A helical minibinder on a DUF218 domain-containing protein

The surface this binder covers, on a DUF218 domain-containing protein from Chloroflexota, is largely helical and hydrophobic. Aromatic and aliphatic side chains fill its middle, arginines stand along one edge, and the target's N-terminal segment borders another. The binder has 66 residues and lays two helices and a short leading loop across it.

Target sequence: MGWTPSYLQLIAKPQGNINAADGFALLGFGLRRENGRLTPGDSNLALARWLIQHNPHKHPTITQQGTYLALKTLATQQPHLSLDNWVINLPHDDRVHVDTHGAALQIWLLAQQHHIRRLCLVTHPWQSERARRIFSKLPLDELIIPDYTQIHIPFDPQSIQRWTRGRLHYLFFELCMARPIGHLFGWL

Starting binder: MILDQFTKKELIEIKKKFEDLAFEYLKDILDDDDFSDEEKKMMKKKIKKATKAFISEVYEYLKKNQ

In silico complex, binder last:
Amino acid sequence: MGWTPSYLQLIAKPQGNINAADGFALLGFGLRRENGRLTPGDSNLALARWLIQHNPHKHPTITQQGTYLALKTLATQQPHLSLDNWVINLPHDDRVHVDTHGAALQIWLLAQQHHIRRLCLVTHPWQSERARRIFSKLPLDELIIPDYTQIHIPFDPQSIQRWTRGRLHYLFFELCMARPIGHLFGWL
Amino acid sequence: MILDQFTKKELIEIKKKFEDLAFEYLKDILDDDDFSDEEKKMMKKKIKKATKAFISEVYEYLKKNQ
Repeated sequence: MGWTPSYLQLIAKPQGNINAADGFALLGFGLRRENGRLTPGDSNLALARWLIQHNPHKHPTITQQGTYLALKTLATQQPHLSLDNWVINLPHDDRVHVDTHGAALQIWLLAQQHHIRRLCLVTHPWQSERARRIFSKLPLDELIIPDYTQIHIPFDPQSIQRWTRGRLHYLFFELCMARPIGHLFGWL
Repeated sequence: MILDQFTKKELIEIKKKFEDLAFEYLKDILDDDDFSDEEKKMMKKKIKKATKAFISEVYEYLKKNQ
């Protein structure tokens, strides 16, 4: 499994048709802390806005904390936007650290519970190839990858997650930490 | 290719920048009680090797794209 897409390929190629998806995974990217409270930040708000635009039929959508908070923020700003019955926040346990590999397993279990067979994976574009490789190991009828060249998610300089603050920070994290460690532990 | 999204000036400075980032992140890993001493040693080795390999790749890219 080593580096057999190109080592420098961060952005996943499109796969399948988003209109065939019966569910979505909306991964978080960054997170802010403002006045002692967690807030989504610019990256997660952009991800959430994209999801709302491209999931008009409100198929089940499994979120992480940052994208869940972003969807809630947007719901307070838009009359008639309801998150009821289609947004599923991934359970959080402060005593358990969850990397992308652990998150993918938890998302898959929720997808099974909600009868999602054709899962569309939505991430920050620069995270998408690593996420695709992790999710592709899970049994789904189809893993759908949107065209990430058409998805524009900013980095958030105010994120408490250092690796999400900018292009150089994330490039180092992705290529020099996340991927080497993922290969070391067999996640990739 | 992701390197196309960076200016030549940014890429020329990448060696120092990435060495600084490697130092910062390794410090965090060595202080993390969730990893054994052996795991920390293996992670450190992998990160240092990947950092050197990437810096080398950037210099080859710059050389080819003069």

All structures and outcomes here come from computer prediction, and none from an experiment. Each round is compared with the working design, the best one up to that point.

We begin with A22I, in the binder's first helix. Following this mutation, the binder is predicted to hold the target far less tightly. Ala22 lies against target Phe172, whereas the isoleucine variant cannot be placed reliably on the target. I infer that there is too little room beside the ring for so large a side chain.

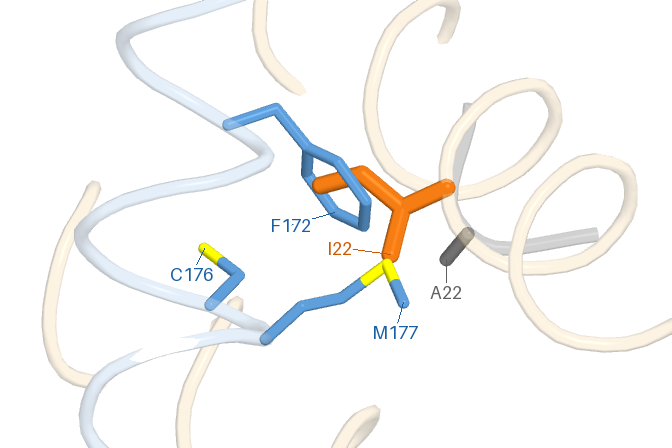
A22I laid onto the earlier pose, with the old side chain gray, the new one orange, and target Phe172, Cys176 and Met177 blue. Here and below, any dashes link polar atoms that lie close in one sampled model; the description keeps to bonds found in a majority of the models.

Next door, L21Q against the working design gives the working design a large predicted advantage. Binder Leu21 rests on target His169 and Phe172, and with glutamine no dependable arrangement of the complex emerges. A polar amide is presumably a poor cover for those rings.

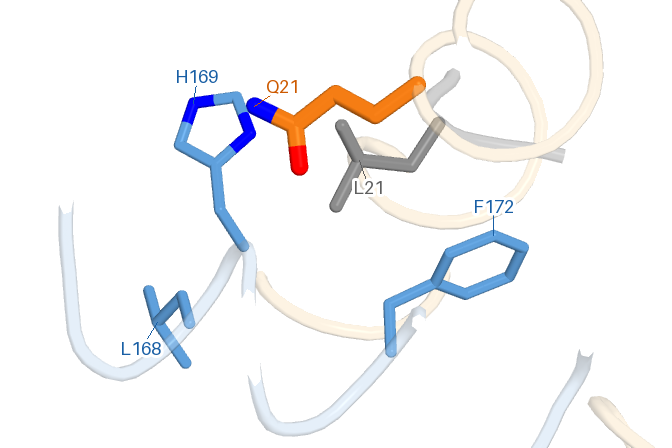
L21Q laid onto the earlier pose, beside target Leu168, His169 and Phe172.

E10D, near the start of the first helix, is predicted to be strongly unfavorable for binding. Binder Glu10 forms a salt bridge with target Arg167, while the aspartate variant's position on the target is uncertain. The charge is unchanged, so the missing methylene may leave the carboxylate short of its partner.

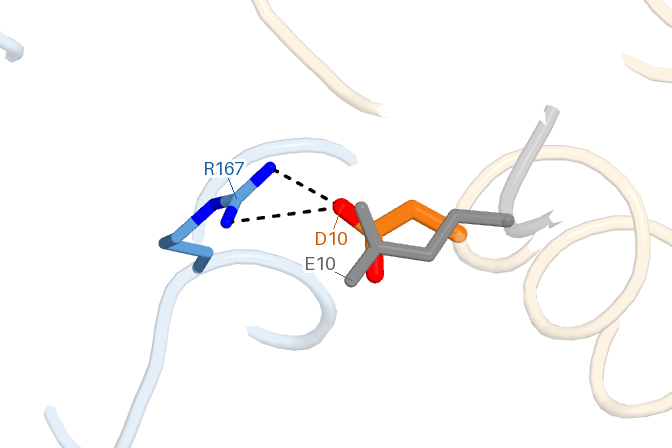
E10D with target Arg167.

A53Q, in the second helix, probably improves binding, according to the prediction. Binder Ala53 has no lasting contact with the target, but glutamine reaches Trp3 in the target's N-terminal loop. The longer side chain seems to add useful surface at the rim, where its amide can stay near water. A53Q enters the working design.

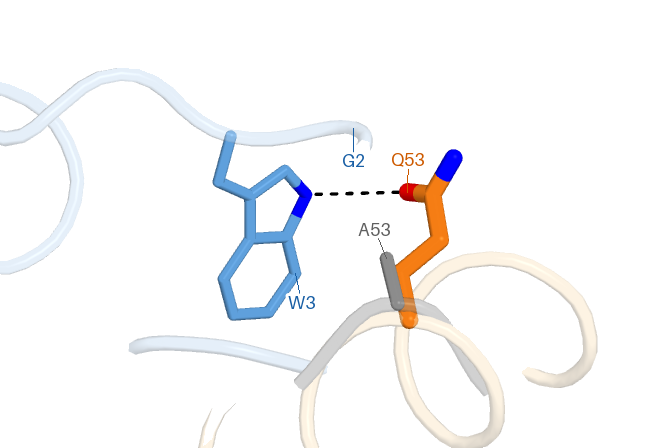
A53Q with target Gly2 and Trp3.

Following A50M, a turn earlier on that helix, the binder is expected to bind less tightly. Ala50 sits against target Cys176 and Pro180. Methionine keeps Pro180 but trades Cys176 for Tyr7, and binder Lys46 shifts from target Leu184 to Pro180. Reaching a new residue does not pay here, perhaps because the added bulk disturbs a close approach between helices.

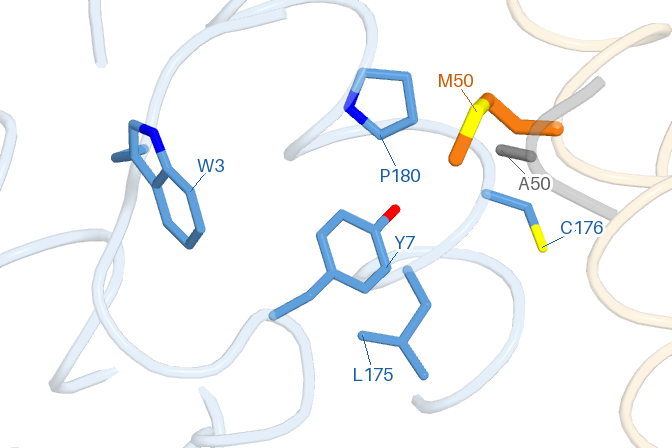
A50M with target Trp3, Tyr7, Leu175, Cys176 and Pro180.

Comparing D28E with the working design, the predicted advantage goes to the variant. Either acid at this first-helix position pairs with target Arg162. With glutamate, binder Tyr25 gives up a hydrogen bond to the backbone of target Trp163 and instead lies against and hydrogen-bonds to His169, while binder Thr51 leaves target Phe172. The extra reach may preserve the salt bridge while letting the tyrosine settle better. D28E is kept.

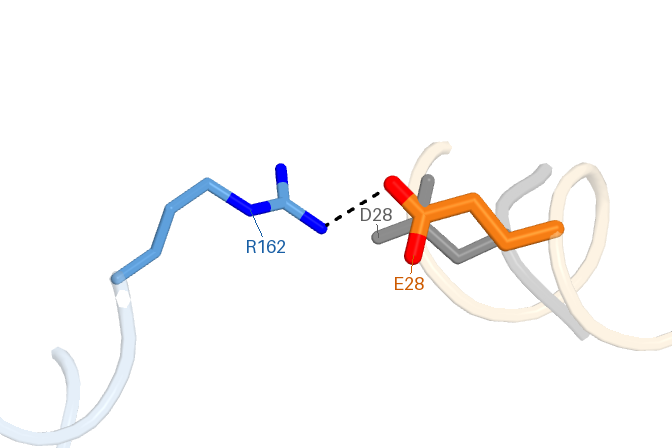
D28E with target Arg162.

I47V, in the second helix, is computed to be strongly unfavorable for binding. Valine touches target Met177 and Ile181, just as isoleucine does. Elsewhere, binder Tyr25 exchanges packing on target His169 for Phe173, and binder Thr51 regains Phe172. Looser filling of a hydrophobic space is plausible, but the contacts do not explain so large a loss.

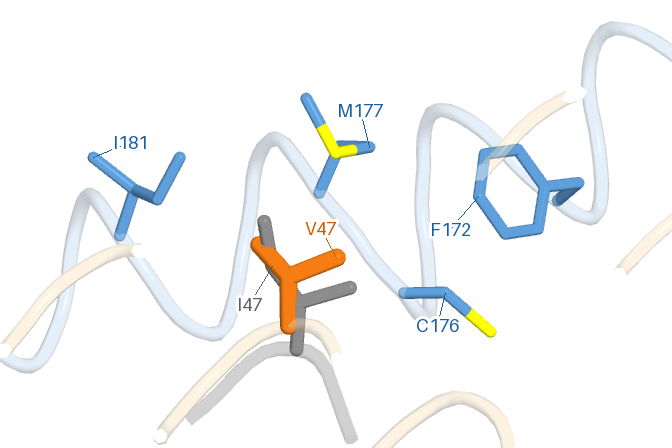
I47V with target Phe172, Cys176, Met177 and Ile181.

A22T probably makes no difference to predicted binding, and alanine stays. Threonine keeps the contact with target Phe172, although binder Phe54 loses target Cys176. Since threonine and isoleucine both branch at the beta carbon, the earlier result at this position more likely reflects size than branching.

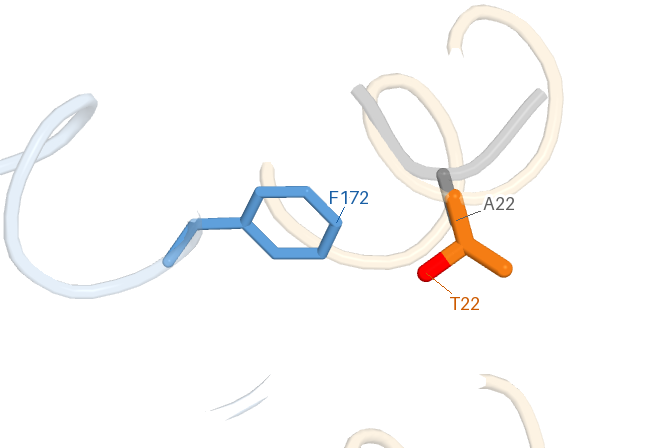
A22T with target Phe172.

Following L21H, the modelled binding is much weaker. Histidine holds on to neither of leucine's target partners, His169 and Phe172. Binder Phe18 also loses target Leu171 and Cys176, and binder Met1 loses target Leu8; new contacts from binder Ile29 to target Met177 and Thr51 to Phe172 do not compensate. Together with glutamine, this suggests that position 21 needs a nonpolar side chain.

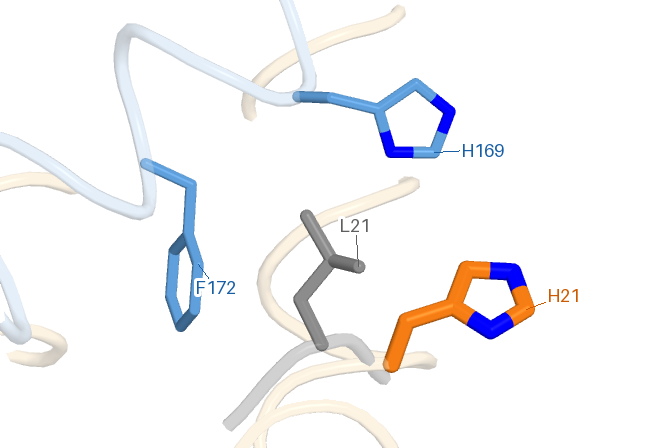
L21H with target His169 and Phe172.

Set E10W against the working design, and the prediction heavily favors the working design. Tryptophan cannot replace binder Glu10's salt bridge to target Arg167, and the variant finds no convincing placement. An indole can stack on an arginine, but that is apparently no substitute for a well-placed carboxylate here.

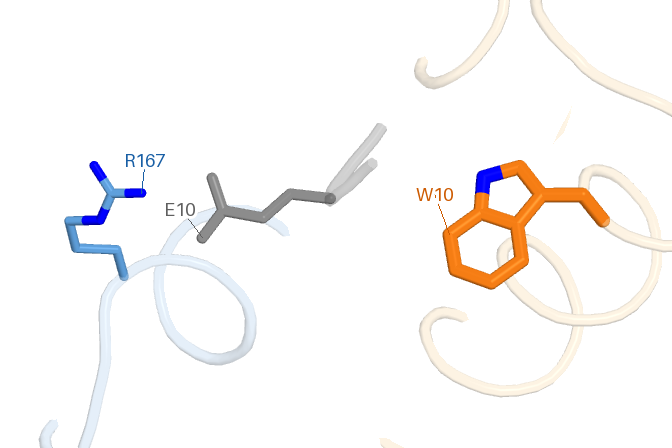
E10W laid onto the earlier pose, beside target Arg167.

M42L, early in the second helix, is predicted to be neutral for binding. Leucine lies against target Leu184 as methionine does, and the other contacts are unchanged. This peripheral spot seems content with either hydrophobic shape. The working design retains methionine.

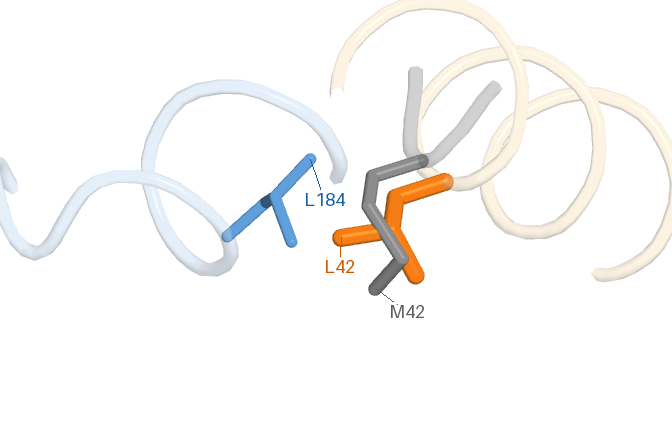
M42L with target Leu184.

F18Y, in the middle of the first helix, probably impairs binding in the model. Binder Phe18 nestles among target Leu171, Phe172 and Cys176, whereas tyrosine only grazes Phe172. Binder Leu21 and Tyr25 both lose their packing on target His169, though contacts appear with target Trp163, Met177 and, through binder Thr51, Phe172. The hydroxyl is likely hard to accommodate in such nonpolar surroundings.

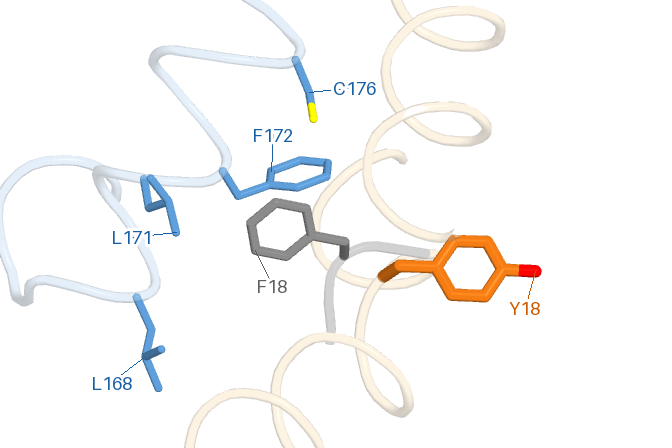
F18Y with target Leu168, Leu171, Phe172 and Cys176.

Following F18I, the binder is also expected to bind less tightly. Isoleucine keeps target Phe172 but does not reach Leu171 or Cys176. Packing on target His169 is again lost, as is a hydrogen bond from binder Gln53 to target Trp3, while binder Ile29 picks up target Met177. Hydrophobicity alone seems insufficient, with phenylalanine offering both reach and a nonpolar tip.

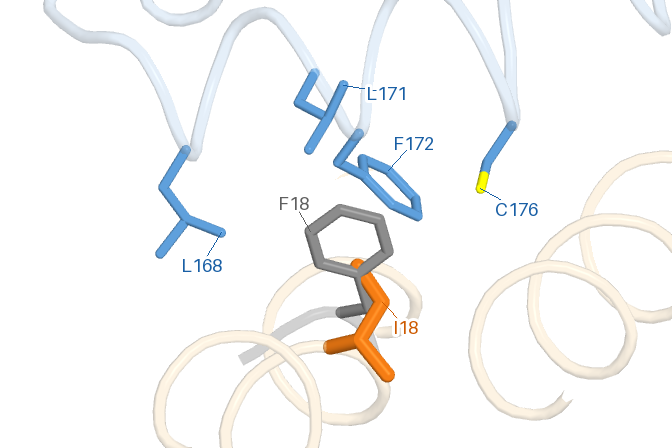
F18I with target Leu168, Leu171, Phe172 and Cys176.

Between Y25D and the working design, the computed advantage lies far on the side of the working design. Binder Tyr25, in the first helix, spreads over target Arg162, His169, Phe172 and Met177. Aspartate gains a salt bridge to Arg162 and keeps Met177 and the His169 hydrogen bond, but loses Phe172. Binder Leu21 loses that ring too, and binder Phe18 parts from target Leu171 and Cys176. Even with new peripheral contacts, including binder Asp34 on target Arg95, an ion pair appears a poor exchange for aromatic packing.

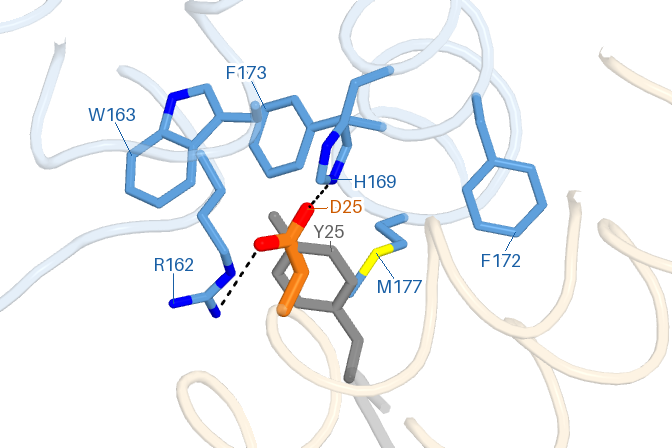
Y25D with target Arg162, Trp163, His169, Phe172, Phe173 and Met177.

E10D, now on the design carrying A53Q/D28E, is again predicted to be strongly unfavorable. This time the contacts can be read: binder Asp10 loses the salt bridge to target Arg167 and finds no stable partner, and binder Met1 comes off target Leu8. That supports the idea that the acid needs glutamate's length.

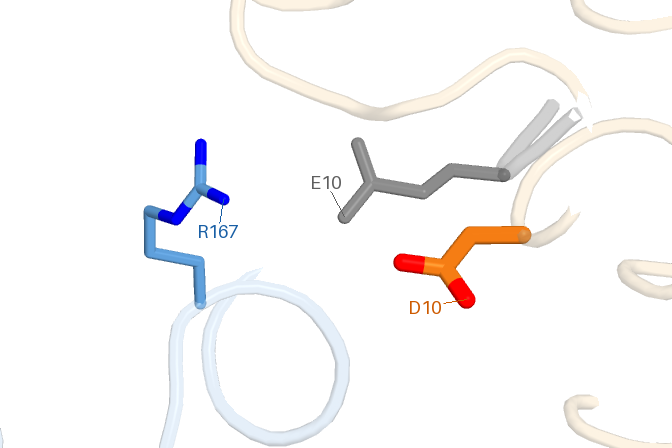
E10D with target Arg167.

F54L, in the second helix, probably improves binding as modelled. Binder Phe54 touches target Trp3, Leu8, Leu171, Leu175 and Cys176. Leucine keeps Trp3 and Cys176, drops the rest and gains Phe172. On the binder, Gln5 now reaches target Trp126, Tyr25 reaches Phe173 and Met43 reaches Leu184, while Phe18 loses Leu171 and Cys176 and Lys46 loses Leu184. The smaller side chain may let the whole binder seat better, although the mixed contact changes leave that uncertain. F54L is carried forward.

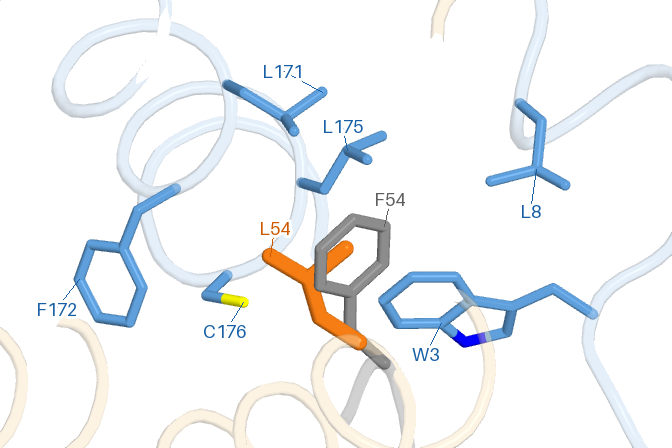
F54L with target Trp3, Leu8, Leu171, Phe172, Leu175 and Cys176.

Following L54I, the binder is predicted to bind about as tightly as the working design, so leucine remains. Isoleucine keeps target Trp3 and Cys176 and swaps Phe172 for Leu175. Binder Phe18 and Lys46 recover the contacts they just lost, while binder Tyr25, Phe35 and Met43 release target Phe173, Phe185 and Leu184, respectively. A medium aliphatic side chain seems to matter more than its exact partners.

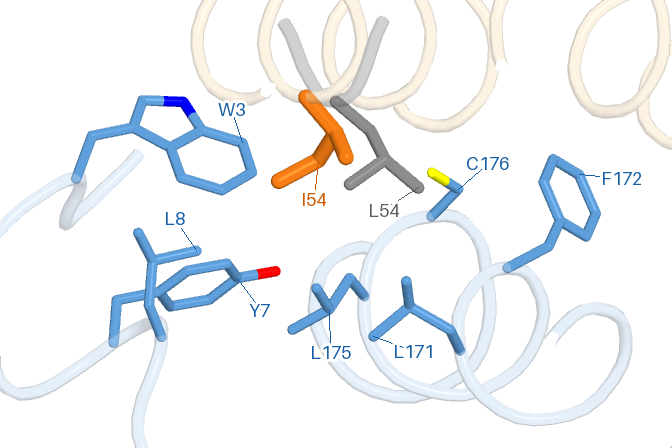
L54I with target Trp3, Tyr7, Leu8, Leu171, Phe172, Leu175 and Cys176.

The best design of the run carries D28E/A53Q/F54L. It is predicted to bind far better than the starting binder, and its interface is modelled with confidence.

Final binder: MILDQFTKKELIEIKKKFEDLAFEYLKEILDDDDFSDEEKKMMKKKIKKATKQLISEVYEYLKKNQ

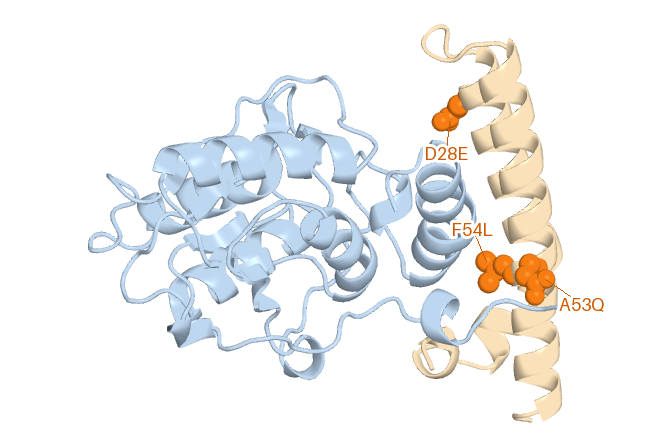
The final complex, with the target pale blue, the binder pale orange, and the side chains changed by D28E/A53Q/F54L as orange spheres.

For this target, the predictions favor close hydrophobic packing around its Phe172, with well-reaching acids at the edge. On the binder's first helix, that means phenylalanine at 18, leucine at 21 and tyrosine at 25, the last also hydrogen-bonding to target His169, with a small residue, alanine or threonine, at 22. Glutamate is preferred to aspartate at both 10 and 28, facing target Arg167 and Arg162. On the second helix, the predictions favor isoleucine at 47 against target Met177, alanine at 50 against Cys176, glutamine at 53 beside Trp3, and leucine or isoleucine at 54, while 42 accepts methionine or leucine. Binder Ile2 and Phe6 also cover target Trp126 and Leu171, but their importance is untested.

The changes to avoid, by these predictions, are added bulk at binder positions 22 and 50, polar replacements at 18 and 21, smaller side chains at 18 and 47, and loss of the glutamate at 10. Nor do they favor giving up the aromatic ring at 25, even for a new salt bridge.